# Antibody Fv replacements against a VapC family ribonuclease

The target is a VapC toxin family PIN domain ribonuclease from unclassified Elusimicrobiota.

Target sequence: MIPINILLDTTILIDIFRGCRPAIDWLKSQSDKNIGISGFAVFEILQGSRNKEEMLSLQKKLEKFPVFWPTEDDCNRALATFANLYLSHGVEVIDVLIAYTTIGLDIPIVTLNEKHFKPISGLKTIIPYQ

Starting Fv, numbered sequentially along each chain: VH: QVQLVQSGAEVKKPGESVKVSCKASGYTFTSYDIHWVRQAPGQGLEWMGWILISRDITQYNEKFKGRVTITADKSTSTAYMELSSLRSEDTAVYYCARVFPGSAYWGQGTTVTVSS VL: DIQMTQSPSSLSASVGDRVTITCKASQNIDDDLAWYQQKPGKAPKLLISSADILQSGVPSRFSGSGSGTDFTLTISSLQPEDFATYFCQQQYPLPGTFGQGTKVEIK

A model of the two together, with the target as the first chain:
């Protein structure tokens, strides 16, 4: 098991892949961190492709990151939280699954979408740039 | 099909400004970014700047130092590049492009001629 | 900024020849390199993305290779329609920097 310090969510990964200067500068400032991504973030990124060439290019970019999946226990906790918060807060299935993957690893998630994760207790979030 | 259609050729005098439009069709305009690239006669390609339309974030090549402004109009699916304080060395073909990992779609180009 | 050095700046070749164009980045860019073909009066056309991914509709005689700092575009058997200028581009991080181009002339 690779000891990782933070997970990046989809919003940060997209900015990095687009070469957005704040994202690149932030990534350079994290040279002492071991960075991972959720398998569900991989799904979200690949879902943005419209053809084989885009799919292959995104897959190449994602290969650089260790990928983490929730345990069965993480999934059960995600399901319970979804059932509890869906009607009151409109939480998204993918966001809850990413959240519990992250909670299960006991590390923070780096995101530009803190508000989507806010209702989920036990999740530590970091907003790296504007 | 993805298509970027640019405004027509322009002839300008030094000190004036030019605004080039880039009308996008065949995809969800707010889901992608638009880059602007120029090519002087007989020269290579030069990246000018970029806009991430969904968040209205822009980034410019420092070479242009505040002379370039990139905007987008979501209601018409049109991106714009304005270059001010024109000089003769700004004579070029200006391209818009939709760039994504693994793909790139280019407009037809807009010739801007700056002459005294 | 990342500098992209293309070589040669021009070449002459006969139909059927194998043509090799190289591009060198001033620092590691992993595989974030594209190859474009440009004919006079036309916008650049993407041939290869991510160093070695051939675009749909581009003939299989075109191929790309390399990673890190050294990249190669190969045309295995030059055809008359391949007379053009070829550019590499590093796209990430921004600003995206282009090589100066390689003009391929058919002898």
């Amino acid at each position: 098991m690779i000891p990782i310090n933070i997970l990046l969510d989809t919003t940060i990964l997209i900015d990095i892949f687009r070469g957005c200067r704040p994202a690149i500068d932030w990534l350079k400032s994290q040279s002492d961190k071991n960075i991972g991504i959720s398998g569900f973030a991989v799904f979200e990124i690949l879902q943005g492709s419209r053809n084989k060439e885009e799919m292959l290019s995104l897959q190449k970019k994602l290969e650089k990151f260790p990928v983490f999946w929730p345990t069965e226990d993480d999934c059960n906790r995600a399901l319970a939280t979804f059932a509890n918060l869906y009607l009151s807060h409109g939480v998204e299935v993918i966001d809850v699954l990413i959240a519990y993957t992250t909670i299960g690893l006991d590390i923070p998630i780096v995101t530009l979408n803190e508000k989507h994760f806010k209702p989920i207790s036990g999740l530590k979030t970091i907003i790296p740039y504007q | 099909q993805v298509q970027l259609v640019q405004s027509g050729a322009e002839v300008k005098k030094p000190g004036e400004s030019v605004k080039v439009s880039c009308k996008a069709s065949g995809y969800t305009f707010t889901s992608y970014d638009i880059h602007w690239v120029r090519q002087a006669p007989g020269q290579g390609l030069e990246w000018m700047g970029w806009i991430l339309i969904s968040r209205d974030i822009t980034q410019y090549n420092e070479k242009f130092k505040g002379r370039v402004t990139i905007t987008a109009d979501k209601s018409t699916s049109t991106a714009y590049m304005e270059l001010s304080s024109l000089r003769s060395e700004d004579t070029a073909v200006y391209y818009c492009a939709r760039v994504f990992p693994g793909s790139a779609y280019w407009g037809q180009g807009t010739t801007v001629t700056v002459s005294s | 900024d990342i500098q992209m050095t293309q070589s040669p700046s021009s070449l002459s070749a006969s139909v059927g020849d194998r043509v090799t164009i190289t591009c060198k980045a001033s620092q590691n860019i992993d595989d974030d390199l594209a190859w474009y073909q440009q004919k006079p009066g036309k916008a650049p056309k993407l041939l290869i993305s991510s160093a070695d991914i051939l675009q749909s509709g581009v003939p299989s005689r075109f191929s790309g290779s390399g990673s890190g700092t050294d990249f190669t575009l190969t045309i295995s058997s030059l055809q008359p329609e391949d007379f053009a200028t070829y550019f590499c581009q590093q796209q990430y991080p921004l600003p995206g920097t282009f090589g100066q181009g390689t003009k391929v002339e058919i002898k």

All structures and binding outcomes here are computed predictions, and none has been measured.

## 1. VL I53T + Y92V

Predicted affinity with VL I53T + Y92V is essentially unaltered, so the parent sequence stays. In CDR-L2, Ile53 lies against target Glu53, Leu56, Ser57 and Lys60, whereas the smaller threonine only grazes Lys60. In CDR-L3, Val92 keeps target Gly19 and trades the tyrosine's contacts with Phe17, Arg18 and Lys61 for Ile24. Neither large side chain seems essential, though the effects could offset each other.

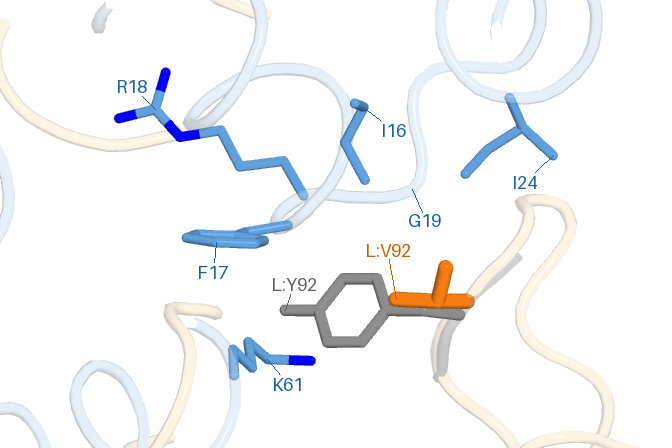
VL Y92V with target Phe17, Arg18, Gly19, Ile24 and Lys61; in all close-ups, old side chains are gray, new ones orange and target residues blue. Throughout, dashed lines are the polar contacts of just the one model drawn; only those that persist from model to model count as bonds in the text.

## 2. VL D52W

Binding after VL D52W is predicted to drop, and the mutant is set aside. Asp52 in CDR-L2 forms a salt bridge with target Lys60, while tryptophan finds no stable contact. Nearby VL Ser50 also loses its backbone hydrogen bond to that lysine. A bulky, neutral ring is probably a poor substitute for the complementary charge.

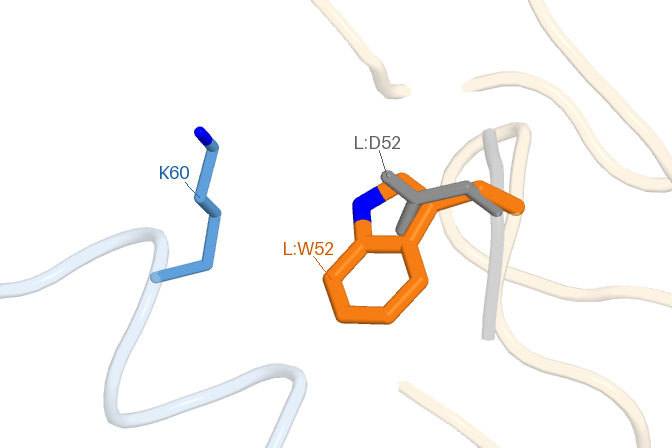
VL D52W with target Lys60.

## 3. VH L52I

VH L52I appears beneficial to predicted binding and becomes the parent sequence. Both isomers sit against target Arg18 from CDR-H2, but their surroundings differ. Arg18 gains a salt bridge with VH Asp33, loses its hydrogen bond to the VH Ser31 backbone and ends up near the like-charged VH Arg55. Isoleucine's branching may favor the new ion pair enough to outweigh those costs.

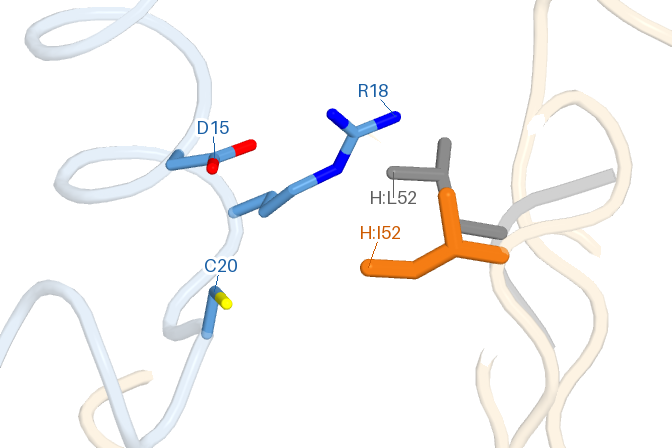
VH L52I with target Asp15, Arg18 and Cys20.

## 4. VH S103A

VH S103A renders the binder less potent in the model and is dropped. Ser103 in CDR-H3 hydrogen-bonds to target Glu54, which alanine cannot do without a hydroxyl. VH Arg98 loses its salt bridge to Glu54 too, and VH Pro101 shifts from target Leu58 and Lys61 to Ser57. VH Tyr32 picks up a hydrogen bond to Glu54, apparently too little to repair this polar network.

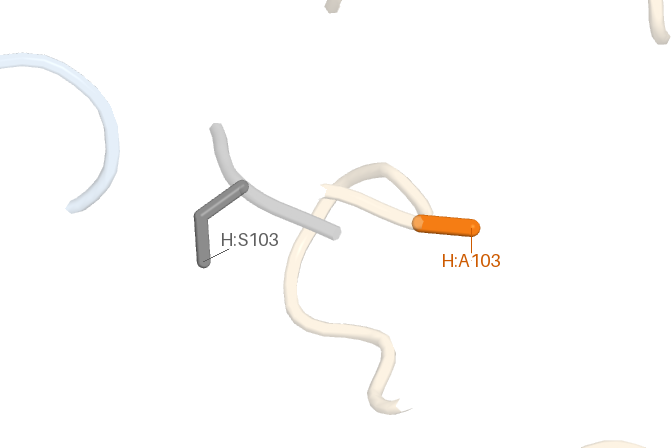
VH S103A, with the old binder laid onto the new pose and no target residue close enough to draw.

## 5. VH F100Y

Modelled binding under VH F100Y is preserved, and the parent sequence keeps phenylalanine. Either ring in CDR-H3 rests on target Glu54 and Leu58. The shared aromatic surface presumably does the work, with no evident gain from the hydroxyl.

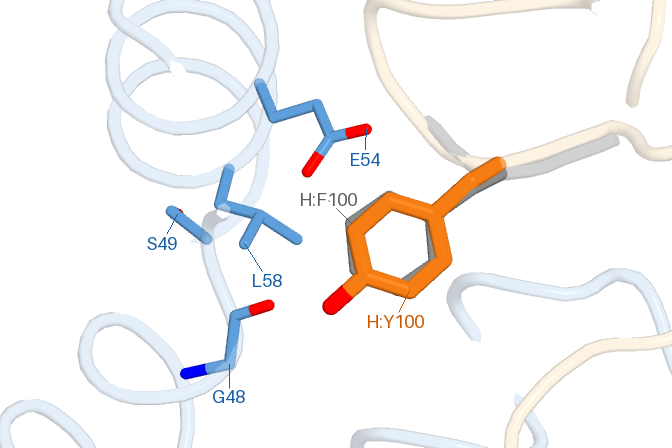
VH F100Y with target Gly48, Ser49, Glu54 and Leu58.

## 6. VH G102R + VL S50L

VH G102R + VL S50L is a large predicted regression from the parent sequence and is discarded. In the parent, the Gly102 backbone (CDR-H3) and Ser50 (CDR-L2) both hydrogen-bond to target Ser57, and the Ser50 backbone bonds to Lys60. The mutant cannot be placed reliably on the target, so its contacts are unknown. Larger side chains may crowd this closely approached helix, but neither replacement can be blamed individually.

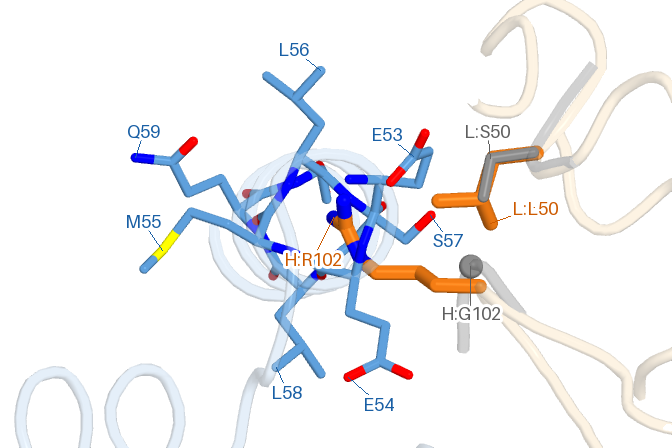
VH G102R + VL S50L laid onto the earlier design's pose, with target residues Glu53 through Lys60.

## 7. VL L54M

Predicted affinity with VL L54M is about the same, and leucine stays. Both hydrophobic side chains only brush target Glu53 from CDR-L2, which likely leaves little to gain or lose.

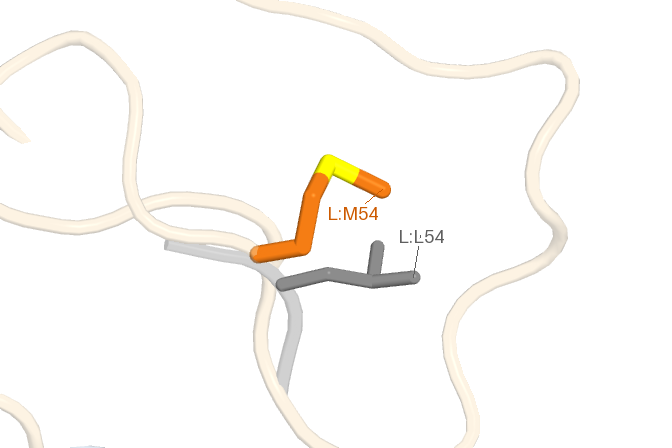
VL L54M, with no target residue close enough to draw.

## 8. VL P93V

Binding after VL P93V is predicted to improve, making this the parent sequence. Pro93 in CDR-L3 touches target Ile24, while valine covers both Ile24 and Arg21. VL Leu94 gains a backbone-to-backbone hydrogen bond with target Gly19, VL Asp1 forms a salt bridge with Arg21, and VH Asp33 packs against Arg18. Meanwhile, VL Tyr92 lets go of target Phe17, Arg18 and Lys61. Removing the proline ring plausibly lets the loop settle against the target backbone.

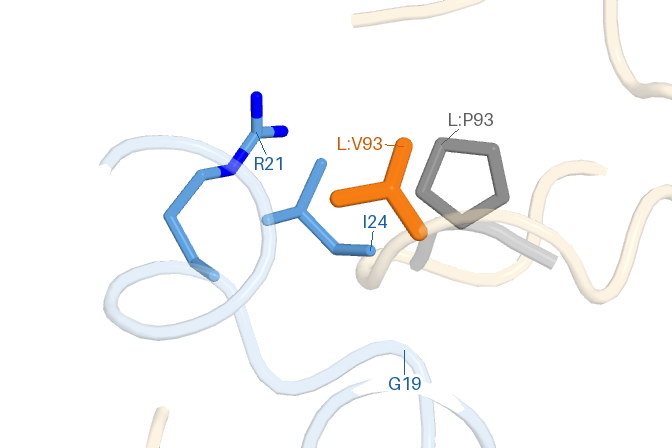
VL P93V with target Gly19, Arg21 and Ile24.

## 9. VL D32L + L94V

VL D32L + L94V appears strongly detrimental to predicted binding and is rejected. Asp32 in CDR-L1 forms salt bridges with target Lys61 and Lys64, whereas leucine merely leans on Lys61. Val94 keeps the leucine's packing on target Gly19 and its backbone hydrogen bonds to Gly19 and Arg21. The lost negative charge is therefore the likelier cause, although it is not tested alone.

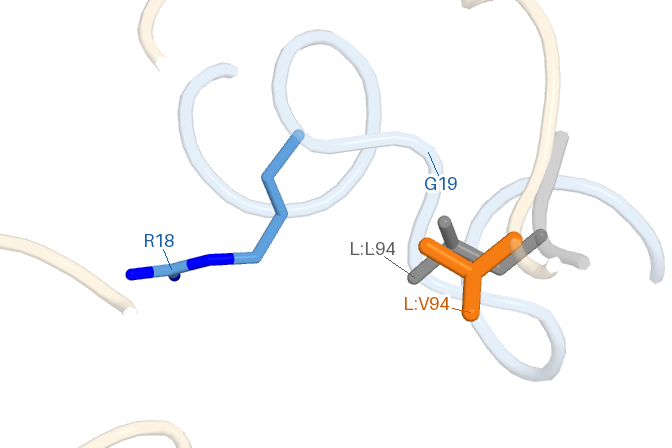
VL L94V with target Arg18 and Gly19.

## 10. VL D30G + Y92T

VL D30G + Y92T leaves the binder neither more nor less potent in the model, so the parent sequence stands. Glycine gives up the salt bridge from Asp30 in CDR-L1 to target Lys64. Tyr92 by now only skims the target, and threonine does much the same around Ile16, Gly19 and Ile24. This particular ion pair seems dispensable.

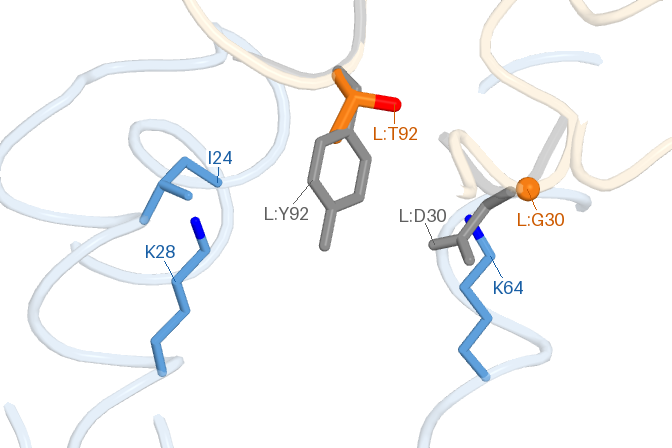
VL D30G + Y92T with target Ile24, Lys28 and Lys64.

## 11. VL D31S + L94Q

Modelled binding under VL D31S + L94Q is improved, and both replacements enter the parent sequence. Asp31 in CDR-L1 has only a packing contact with target Lys60 at this stage, and serine keeps it. Gln94 retains the backbone hydrogen bonds to target Gly19 and Arg21, and swaps leucine's packing on Gly19 for a side-chain hydrogen bond to the Arg18 backbone. An amide suits exposed backbone and may explain the gain, but the two replacements are not separated.

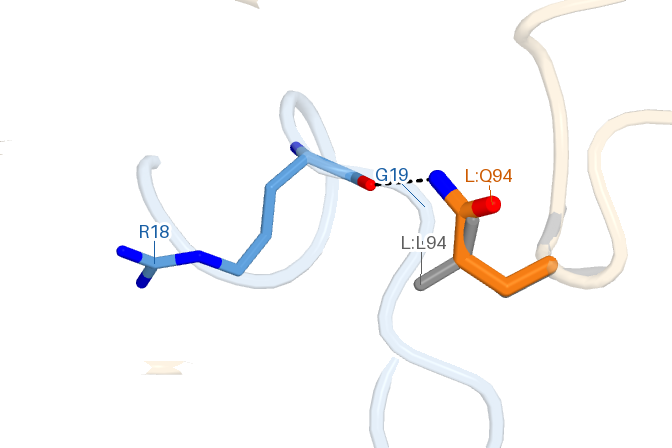
VL L94Q with target Arg18 and Gly19.

## 12. VL S56H

VL S56H brings no real predicted change from the parent sequence and is not kept. Ser56 in CDR-L2 hydrogen-bonds through its backbone to target Glu53, which histidine only just reaches. That bond seems to contribute little.

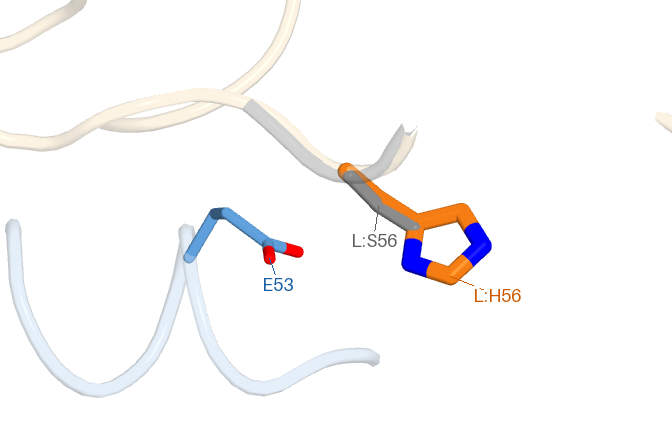
VL S56H with target Glu53.

## 13. VL S31A

Predicted affinity with VL S31A holds steady, and serine stays. Alanine loosens the contact with target Lys60, suggesting that neither the hydroxyl nor close packing matters much here.

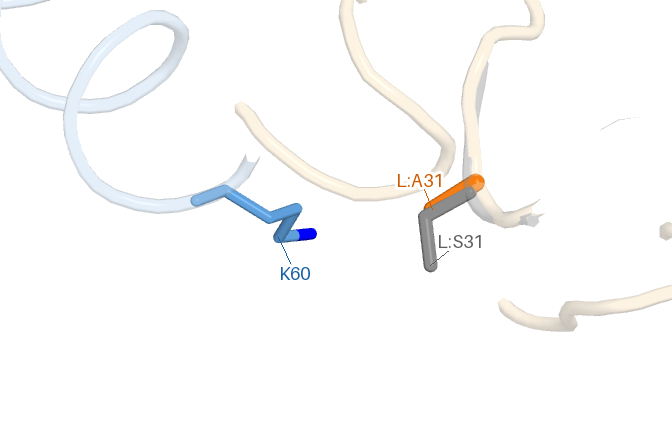
VL S31A with target Lys60.

## 14. VH S103K + VL D30S

Binding after VH S103K + VL D30S is tentatively predicted to be unchanged, so neither is carried forward. Lys103 loses serine's hydrogen bond to target Glu54, but lies along Asn51, Glu53 and Glu54 and forms a salt bridge with Glu53. Unlike alanine, it offers this acidic patch a partner, which may compensate. Ser30 gives up the salt bridge to target Lys64, again without an obvious net cost.

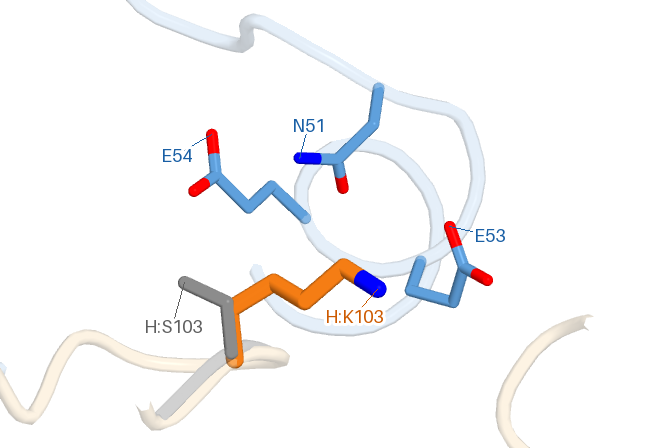
VH S103K with target Asn51, Glu53 and Glu54.

## 15. VL Y92G

VL Y92G appears inconsequential for predicted binding, and tyrosine remains. Its packing on target Ile24 gives way to faint contacts with Ile16, Gly19 and Ile24. As with valine and threonine, the ring seems optional.

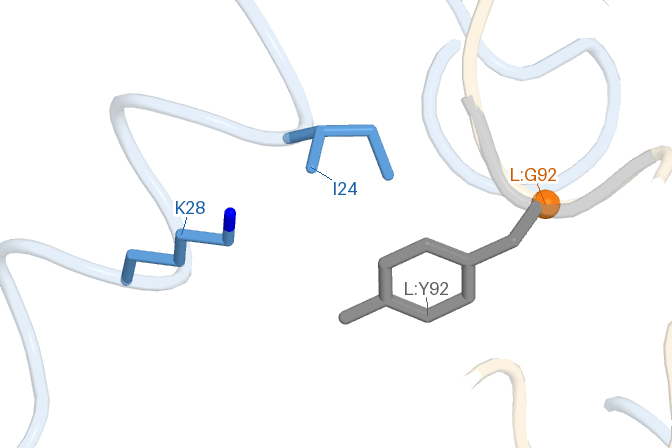
VL Y92G with target Ile24 and Lys28.

## What this target wants from a binder

The best design is mutant 11, carrying VH L52I and VL D31S + P93V + L94Q. It has a confidently modelled interface and is predicted to bind far better than the starting Fv.

Final sequence: VH: QVQLVQSGAEVKKPGESVKVSCKASGYTFTSYDIHWVRQAPGQGLEWMGWIIISRDITQYNEKFKGRVTITADKSTSTAYMELSSLRSEDTAVYYCARVFPGSAYWGQGTTVTVSS VL: DIQMTQSPSSLSASVGDRVTITCKASQNIDSDLAWYQQKPGKAPKLLISSADILQSGVPSRFSGSGSGTDFTLTISSLQPEDFATYFCQQQYVQPGTFGQGTKVEIK

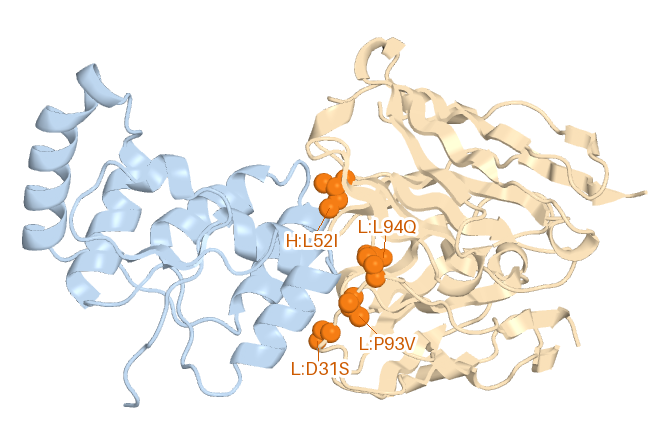
The final complex, with the target in pale blue, the binder in pale orange and side chains that differ from the start as orange spheres.

Around target Arg18 to Ile24, the predictions favor branched hydrophobic residues, isoleucine at VH 52 and valine at VL 93. These are accompanied by salt bridges from VH Asp33 to Arg18 and from VL Asp1 to Arg21. Glutamine at VL 94, adopted together with VL Ser31, adds a hydrogen bond to the target backbone.

Along target Glu53 to Lys61, they favor complementary charge and a close fit. VL Asp52 and probably VL Asp32 are worth keeping opposite Lys60 and Lys61. The acidic patch is served by VH Arg98 and a hydrogen-bonding or positive side chain at VH 103, while either phenylalanine or tyrosine at VH 100 covers Leu58.

The predictions argue against trading those aspartates for hydrophobic residues, placing alanine at VH 103, or enlarging VH Gly102 and VL Ser50 together. VL positions 30, 31, 53, 54, 56 and 92 look tolerant of the replacements tried, though 30 and 53 are changed only in pairs.